# Mutating an antibody Fv against a Schistosomatidae UPF0506 protein

The target is a UPF0506 domain-containing protein from Schistosomatidae: MYINTPVDALQCRKLNESCSKTVFSRCCDNLVCKMGGVNKCVKCLDFGDTCIKSSECCHGKCRLFACKNIK

The starting Fv, numbered sequentially along each chain: VH: EVQLVESGGGLVQPGGSLRLSCAASGFTFSIYWMSWVRQAPGKGLEWVSVIYSDGSANYADSVKGRFTISRHNSKNTLYLQMNSLRAEDTAVYYCARVYDAFQVWGQGTTVTVSS VL: DIVMTQSPSFLSASVGDRVTITCRASQGISIDLAWYQQKPGKAPKLLIYALDDLDSGVPSRFSGSGSGTEFTLTISSLQPEDFATYYCQQSYGSYRYTFGQGTKLEIK

Here is the predicted structure of the unmutated complex.
């Protein structure tokens, strides 16, 4: 039920809540949306998790759409 | 080889409409985010819009409600529908492939909004 | 929106000089900072993403650093092909993007 809802009234998604990468279901600023299977907000992505940028990874860097153990 | 080629720019009167296309090749288009970035003559870069792999999108406030970004994954094509054009929309429009940052850019297509 | 402010707006330097360009964000942006080079009549080219990662093919004389709200692009030994305009860009949250106003680097 998001039709006609003001952008400021939409709540960002909290830890373990369902999410996407869109503004309508984005995770709160300190969380990232873990993609694949059931999409949930997590603190950061583990090695092998699907990513698009390195800031999403708990450790290492995002390469080839996955968090890699690379310094 | 990864390529992005914009087309559809031209001269248009204020209040008019124009549709830009960006033809992509050399990569799996459907999994990447895509963006439009514009540059007014003699000015800096201004982000316009991003479209995610699932087809949802975000817009800069200056174009929200007037511009619509879209993609056709089986045609490897990104679009920008521009309505209610204003003189300040005059710019070179670039499409870009997004992976973390704007990695790959097209050559740009010029839109001129003038009476 | 997160405002990105570059300094200086214009910089004059000689081949071989060490050049530093600064970008300040109006709030913290984590490591979500990129740098682009643009030459007249050409599309921008990505240099650095994720704060300090060089894009493929970018010479090692380019480096990025910073944290929080202050970020720096450094060219360790300026080459003739480095005369261009440089832009920083934030991608915090990946939902809206903003560029700095640009820094034009000219030959002295």
């Amino acid at each position: 039920m998001y039709i006609n809802t003001p952008v400021d009234a939409l709540q960002c998604r909290k830890l373990n809540e369902s999410c996407s990468k869109t503004v309508f279901s984005r995770c709160c600023d300190n969380l990232v949306c873990k993609m694949g299977g059931v999409n949930k907000c997590v603190k950061c992505l583990d090695f092998g998790d699907t990513c698009i940028k390195s800031s999403e990874c708990c450790h290492g860097k995002c390469r080839l759409f996955a968090c890699k153990n690379i310094k | 080889e990864v390529q992005l080629v914009e087309s559809g720019g031209g001269l248009v009167q204020p209040g008019g409409s124009l549709r830009l296309s960006c033809a992509a090749s050399g990569f799996t288009f459907s999994i990447y985010w895509m963006s439009w970035v514009r540059q007014a003559p003699g000015k800096g870069l201004e982000w316009v819009s991003v479209i995610y792999s699932d087809g949802s999108a975000n817009y800069a406030d200056s174009v929200k409600g007037r511009f619509t970004i879209s993609r056709h994954n089986s045609k490897n094509t990104l679009y920008l529908q521009m309505n209610s054009l204003r003189a300040e929309d005059t710019a070179v429009y670039y499409c870009a492939r997004v992976y973390d940052a704007f990695q790959v850019w097209g050559q740009g297509t010029t839109v001129t909004v003038s009476s | 929106d997160i405002v990105m402010t570059q300094s200086p707006s214009f910089l004059s330097a000689s081949v071989g000089d060490r050049v530093t360009i600064t970008c300040r964000a109006s709030q913290g942006i984590s490591i979500d900072l990129a740098w682009y080079q643009q030459k007249p009549g050409k599309a921008p080219k990505l240099l650095i993403y994720a704060l300090d990662d060089l894009d493929s093919g970018v010479p090692s004389r380019f480096s990025g650093s910073g944290s929080g709200t202050e970020f720096t692009l450094t060219i360790s030994s300026l080459q003739p092909e480095d005369f261009a305009t440089y832009y920083c860009q934030q991608s915090y949250g990946s939902y809206r993007y903003t560029f700095g106003q640009g820094t034009k680097l000219e030959i002295k």

All structures and changes in binding described here come from prediction, not measurement.

## 1. VL Gly93 to Ser

What happens when VL Gly93, in CDR-L3, becomes Ser?

Predicted binding is essentially unchanged, so the starting design remains the parent. Gly93 only grazes target Lys53, and Ser finds no lasting partner. The neighbouring VL Tyr92 gains a hydrogen bond from its backbone to that lysine, with no evident benefit.

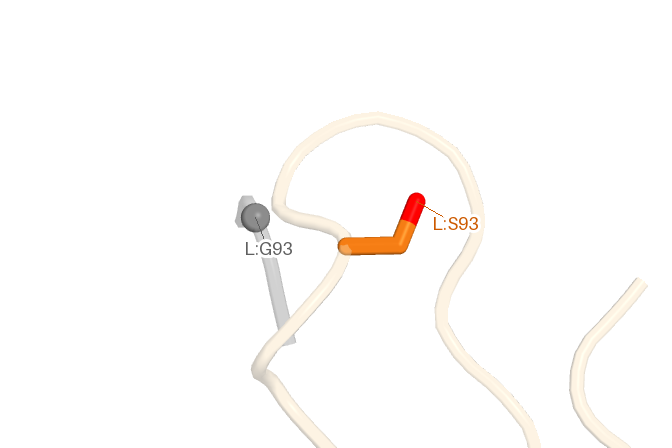
VL Gly93 to Ser, with the old side chain gray and the new one orange; target residues, blue in close-ups, are too distant to appear here. Only one of the repeated predictions is pictured each time, with dashes for its possible hydrogen bonds; the text goes by what most predictions agree on, which may be fewer bonds.

## 2. VL Asp53 to Tyr

How does the CDR-L2 mutation VL Asp53 to Tyr fare?

It is a predicted loss, and the parent stays. Asp53 forms salt bridges with Lys61 and Arg63 on a target strand. The mutant cannot be placed reliably on the target, but a neutral ring would give up that charge pairing, which probably explains the loss.

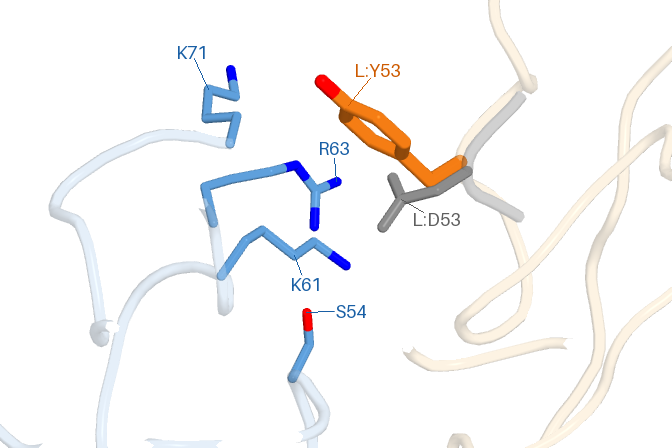
VL Asp53 to Tyr, with target Ser54, Lys61, Arg63 and Lys71.

## 3. VH Tyr99 to Gly

What follows from mutating VH Tyr99 to Gly in CDR-H3?

The mutant scores far below the parent and is dropped. Tyr99 lies against target Ile52 and Phe65 and hydrogen-bonds to the backbone of target Leu64 and Phe65. The mutant's binding geometry is uncertain, but Gly has neither ring nor hydroxyl to make those contacts, and it may also loosen the loop.

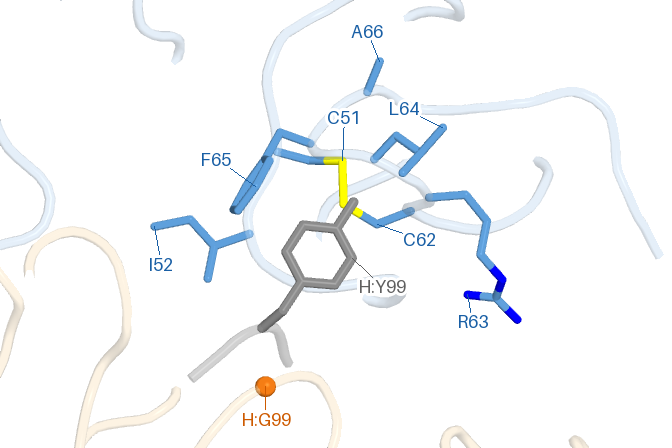
VH Tyr99 to Gly, with target residues including Ile52, Leu64 and Phe65.

## 4. VH Asp54 to Phe and VH Asp100 to Glu

What is the effect of VH Asp54 to Phe in CDR-H2 together with VH Asp100 to Glu in CDR-H3?

Predicted binding is greatly reduced, and neither is kept. Asp54 touches target Thr22. Asp100 rests against target Lys53, pairs backbone to backbone with target Ile52, and hydrogen-bonds to the backbone of target Ser54. Glu keeps the charge but may be too long for this arrangement. With no dependable model of the complex, the two effects cannot be separated.

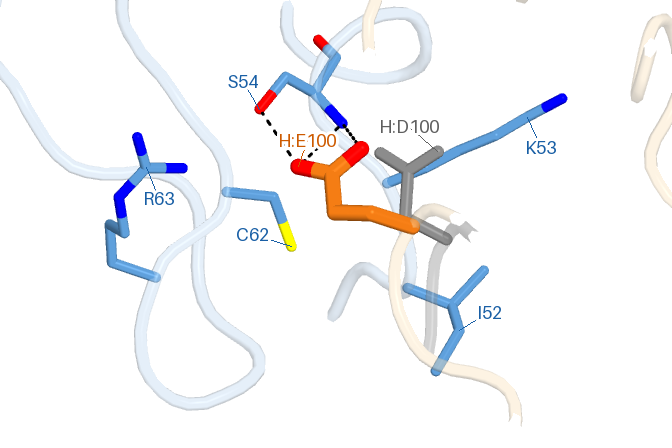
VH Asp100 to Glu, with target residues including Ile52, Lys53 and Ser54.

## 5. VH Asp100 to Trp and VL Ala50 to His

How does a mutant with VH Asp100 to Trp and, in CDR-L2, VL Ala50 to His compare with the parent?

It is far inferior by the score and is set aside. Both original residues sit near target Ser54, where Asp100 bonds to the backbone and Ala50 makes only glancing contact. Two larger rings could crowd this spot, and Trp removes the carboxylate. That is an inference, since no trustworthy bound structure emerges.

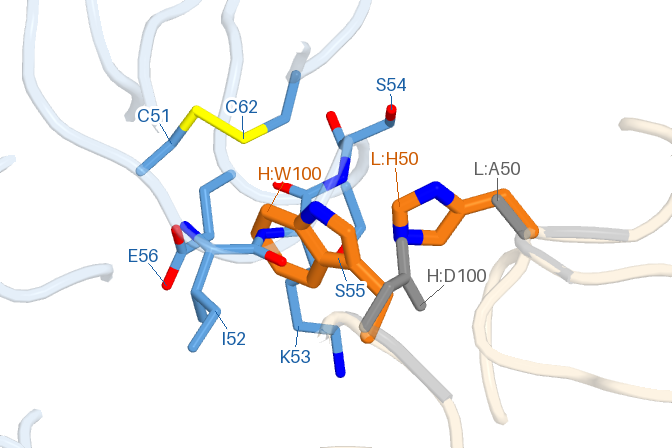
VH Asp100 to Trp and VL Ala50 to His, overlaid on the parent's pose near target Ile52, Lys53, Ser54 and Ser55.

## 6. VL Ile31 to Thr and VL Tyr92 to Glu

What comes of pairing VL Ile31 to Thr in CDR-L1 with VL Tyr92 to Glu in CDR-L3?

The result is a large predicted loss, so the parent stands. Ile31 leans on target Ser54 and Ser55, and Tyr92 on target Asp29. The new contacts are unresolved. Thr offers less nonpolar surface, while Glu would bring a negative charge near Asp29, and either could contribute.

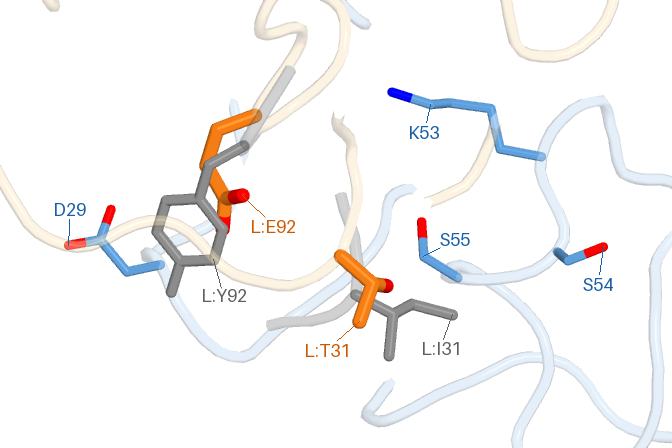
VL Ile31 to Thr and VL Tyr92 to Glu, with target Asp29, Lys53, Ser54 and Ser55.

## 7. VH Tyr32 to Phe and VL Tyr92 to Pro

What if VH Tyr32 to Phe, in CDR-H1, accompanies VL Tyr92 to Pro?

The pair is predicted to weaken binding sharply and is discarded. VH Tyr32 meets target Phe65, a contact that Phe could in principle preserve. Pro removes the ring beside target Asp29 and constrains the CDR-L3 backbone. It is chemically the likelier cause, though it is not tested alone and the mutant's placement is unsure.

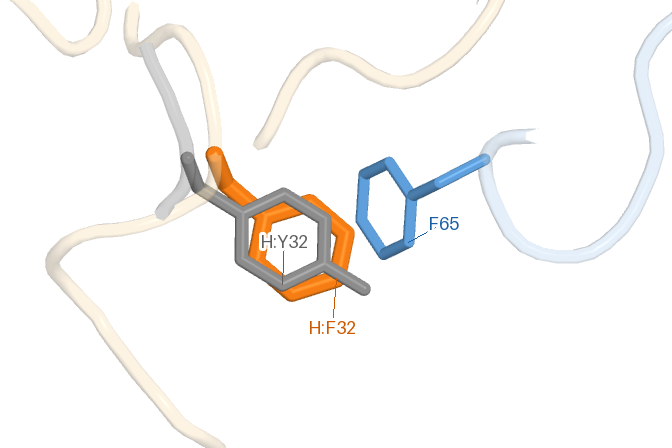
VH Tyr32 to Phe, beside target Phe65.

## 8. VH Asp54 to Val and VH Asp100 to Glu

Where does VH Asp54 to Val plus VH Asp100 to Glu leave the design?

It scores far below the parent, which is retained. The contacts at stake are again target Thr22 for Asp54 and target Ile52 to Ser54 for Asp100, and no convincing complex is modelled. The mutation shared with mutant 4 casts suspicion on Glu100, but both mutants also lose Asp54.

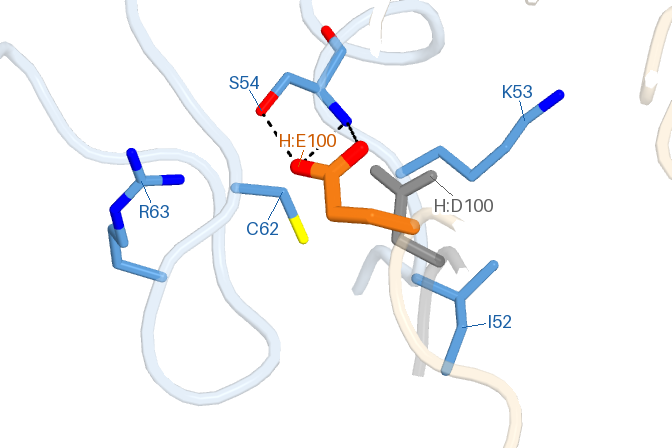
VH Asp100 to Glu, with target Ile52, Lys53, Ser54, Cys62 and Arg63.

## 9. VH Trp33 to Tyr and VL Ser94 to Asn

What do VH Trp33 to Tyr in CDR-H1 and VL Ser94 to Asn in CDR-L3 do together?

Predicted binding is improved, and this mutant becomes the parent. Trp33 contacts target Lys21 and Ile52, whereas Tyr keeps only Ile52. VH Tyr52 also loses touch with target Thr22. In VL, Ser94 hydrogen-bonds to target Lys53, while Asn lies against that lysine and bonds to target Glu56. The longer amide may suit this charged patch, or the smaller ring may fit more easily; neither mutation can take sole credit.

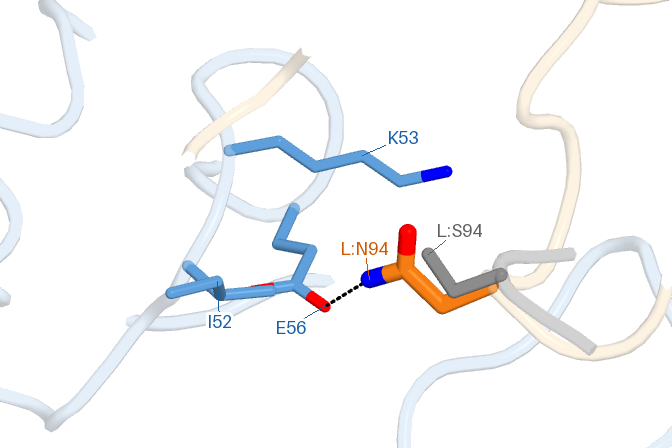
VL Ser94 to Asn, with target Ile52, Lys53 and Glu56.

## 10. VH Tyr32 to Phe and VL Tyr95 to Gly

How does this parent respond to VH Tyr32 to Phe with the CDR-L3 mutation VL Tyr95 to Gly?

The mutant scores about level with it, and neither mutation is adopted. Phe32 preserves the contact with target Phe65, adding to the suspicion of Pro in mutant 7. Gly95 gives up the tyrosine's contacts with target Val23 and Arg26. Nearby changes may compensate: the VL Gly93 backbone bonds to target Lys53, and VL Asn94 trades its contact with that lysine for hydrogen bonds to the backbone of target Cys27 and Cys28.

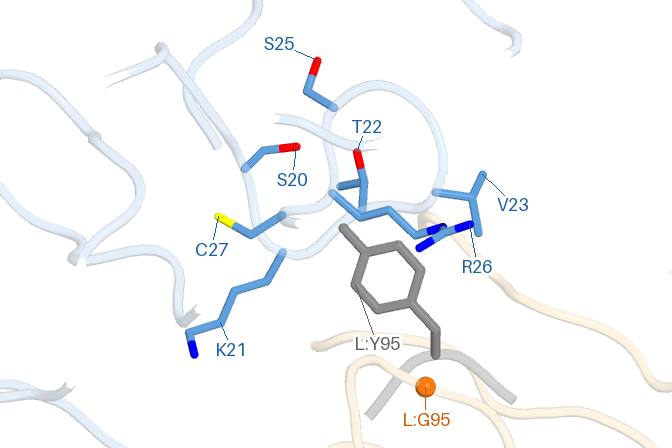
VL Tyr95 to Gly, with target residues including Val23, Arg26 and Cys27.

## 11. VL Asp32 to Gln and VL Tyr95 to Gln

What results from VL Asp32 to Gln, in CDR-L1, alongside VL Tyr95 to Gln?

A large predicted loss follows, leaving the parent in place. Asp32 makes a salt bridge with target Lys53 and a hydrogen bond with target Ser55, while Tyr95 touches target Val23 and Arg26. The glutamines cannot be located with confidence. Since mutant 10 tolerates losing the Tyr95 ring, the missing charge at VL position 32 is the more plausible cause.

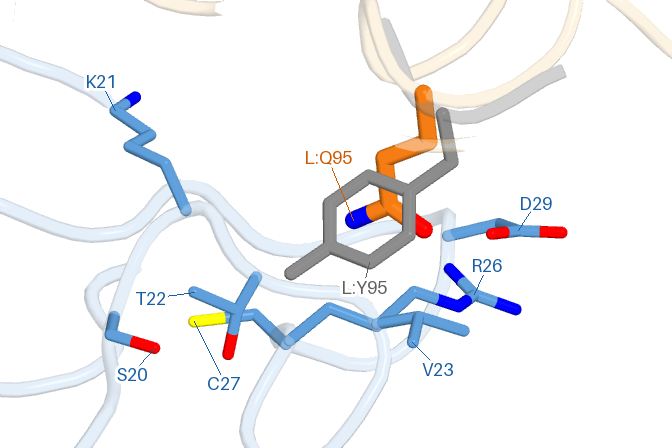
VL Tyr95 to Gln, overlaid on the parent's pose near target Val23, Arg26 and Asp29.

## 12. VH Tyr32 to Leu and VH Tyr99 to Phe

How do VH Tyr32 to Leu and VH Tyr99 to Phe fare in combination?

The mutant is inferior by the score and is not kept. Leu32 still reaches target Phe65, and Phe99 sits against target Ile52, Cys62 and Phe65. What disappears is the hydrogen bonding from the parent's Tyr99 to the backbone of target Cys62, Leu64 and Phe65. This suggests that the hydroxyl matters, although Leu32 may share the cost.

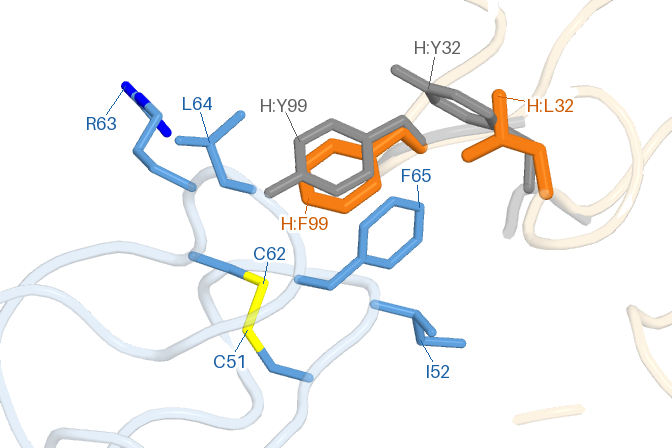
VH Tyr99 to Phe and VH Tyr32 to Leu, with target residues including Ile52, Cys62, Leu64 and Phe65.

## 13. VL Ile31 to Pro and VL Tyr92 to Phe

What is the outcome of VL Ile31 to Pro with VL Tyr92 to Phe?

Predicted binding is reduced, so the parent remains. Pro31 touches target Ser55 as Ile does, but Phe92 only skims target Asp29 and Lys53, where Tyr rests against Asp29. The hydroxyl may help the ring settle on this polar surface, or Pro may strain CDR-L1.

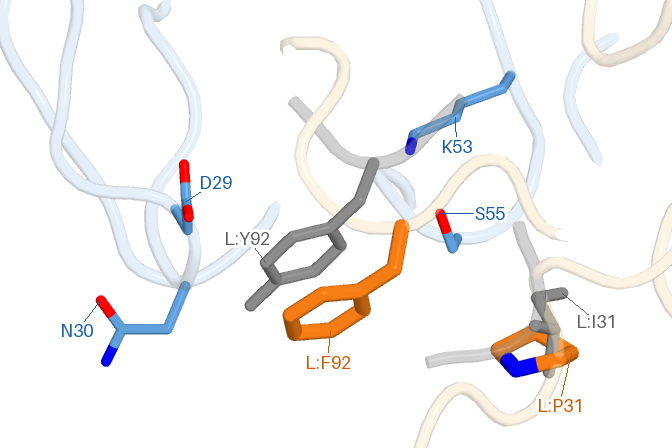
VL Tyr92 to Phe and VL Ile31 to Pro, with target Asp29, Asn30, Lys53 and Ser55.

## 14. VH Tyr52 to Trp and VL Gly93 to Ser

What happens when VH Tyr52 to Trp, in CDR-H2, is combined with VL Gly93 to Ser?

The pair is predicted to strengthen binding, and both mutations enter the parent. Tyr52 contacts only target Lys21, whereas the broader Trp spans Lys21, Thr22 and Val23. VH Ser56 now meets target Phe24, and VH Asn58 meets target Val7. Ser93 merely brushes target Asp29 and Lys53, though the VL Tyr92 backbone again bonds to that lysine. Because Ser93 alone is neutral in the starting design, wider loop coverage by Trp is the likelier explanation.

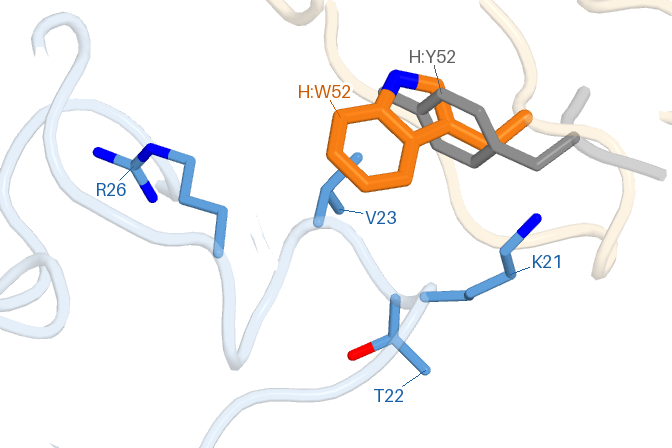
VH Tyr52 to Trp, with target Lys21, Thr22, Val23 and Arg26.

## 15. VH Ala57 to Gly

What does VH Ala57 to Gly, in CDR-H2, do?

It gives a predicted gain and is carried forward. Ala and Gly both make only marginal contact with target Val7 and Val23, so the contacts do not explain the result. Gly may let the loop adopt a more comfortable backbone shape.

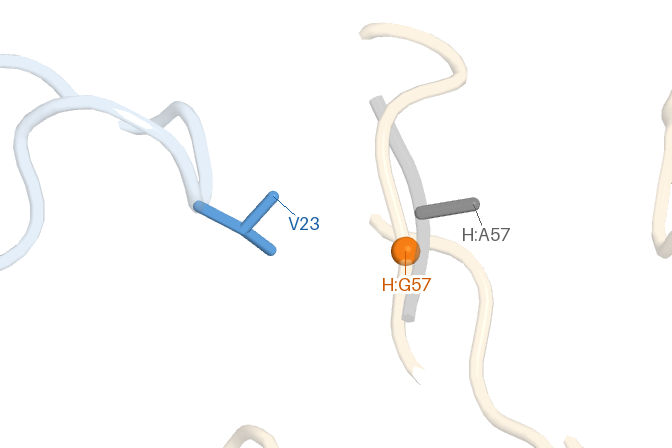
VH Ala57 to Gly, near target Val23.

## What the predictions favor

Mutant 15 is the best design overall and scores far above the start. It carries VH Trp33 to Tyr, Tyr52 to Trp and Ala57 to Gly, with VL Gly93 to Ser and Ser94 to Asn.

Its sequence: VH: EVQLVESGGGLVQPGGSLRLSCAASGFTFSIYYMSWVRQAPGKGLEWVSVIWSDGSGNYADSVKGRFTISRHNSKNTLYLQMNSLRAEDTAVYYCARVYDAFQVWGQGTTVTVSS VL: DIVMTQSPSFLSASVGDRVTITCRASQGISIDLAWYQQKPGKAPKLLIYALDDLDSGVPSRFSGSGSGTEFTLTISSLQPEDFATYYCQQSYSNYRYTFGQGTKLEIK

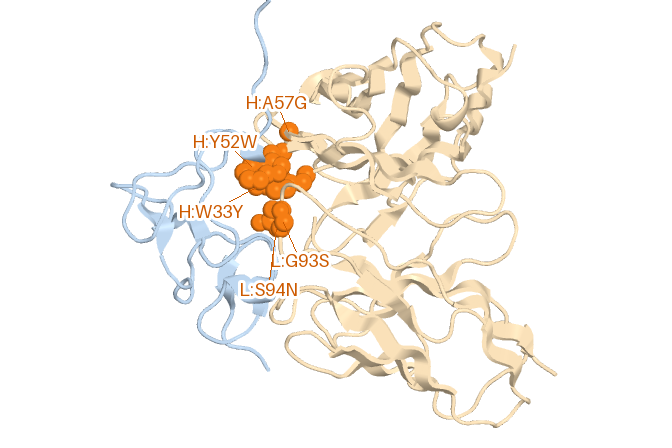
The whole final complex, with the target pale blue, the binder pale orange and the side chains that differ from the start as orange spheres.

The predictions favor acidic side chains facing the target's basic ones: VL Asp32 and VH Asp100 at target Lys53, and VL Asp53 at target Lys61 and Arg63. In the final model, VL Asn94 and the backbones of VL Ser91 and Tyr92 also hydrogen-bond to target Lys53, while VL Arg96 pairs with target Asp8.

They also favor aromatic rings against the target's loops. VH Tyr99 combines contact with target Phe65 and hydrogen bonds to the nearby backbone, VH Tyr33 meets target Ile52, and VL Tyr92 lies on target Asp29 and Asn30. In CDR-H2, the preferred combination is a broad Trp52 over target Lys21 to Val23, with Gly at position 57.

There appears to be some freedom at VH position 32, for Phe, and at VL position 95. The changes to avoid are removing the charge of VL Asp53 or the side chain of VH Tyr99. On the less certain evidence of paired mutations, the predictions also disfavor losing the VH Tyr99 hydroxyl, neutralizing VL Asp32, enlarging VH Asp100, making VH Asp54 hydrophobic or replacing VL Ile31 or Tyr92.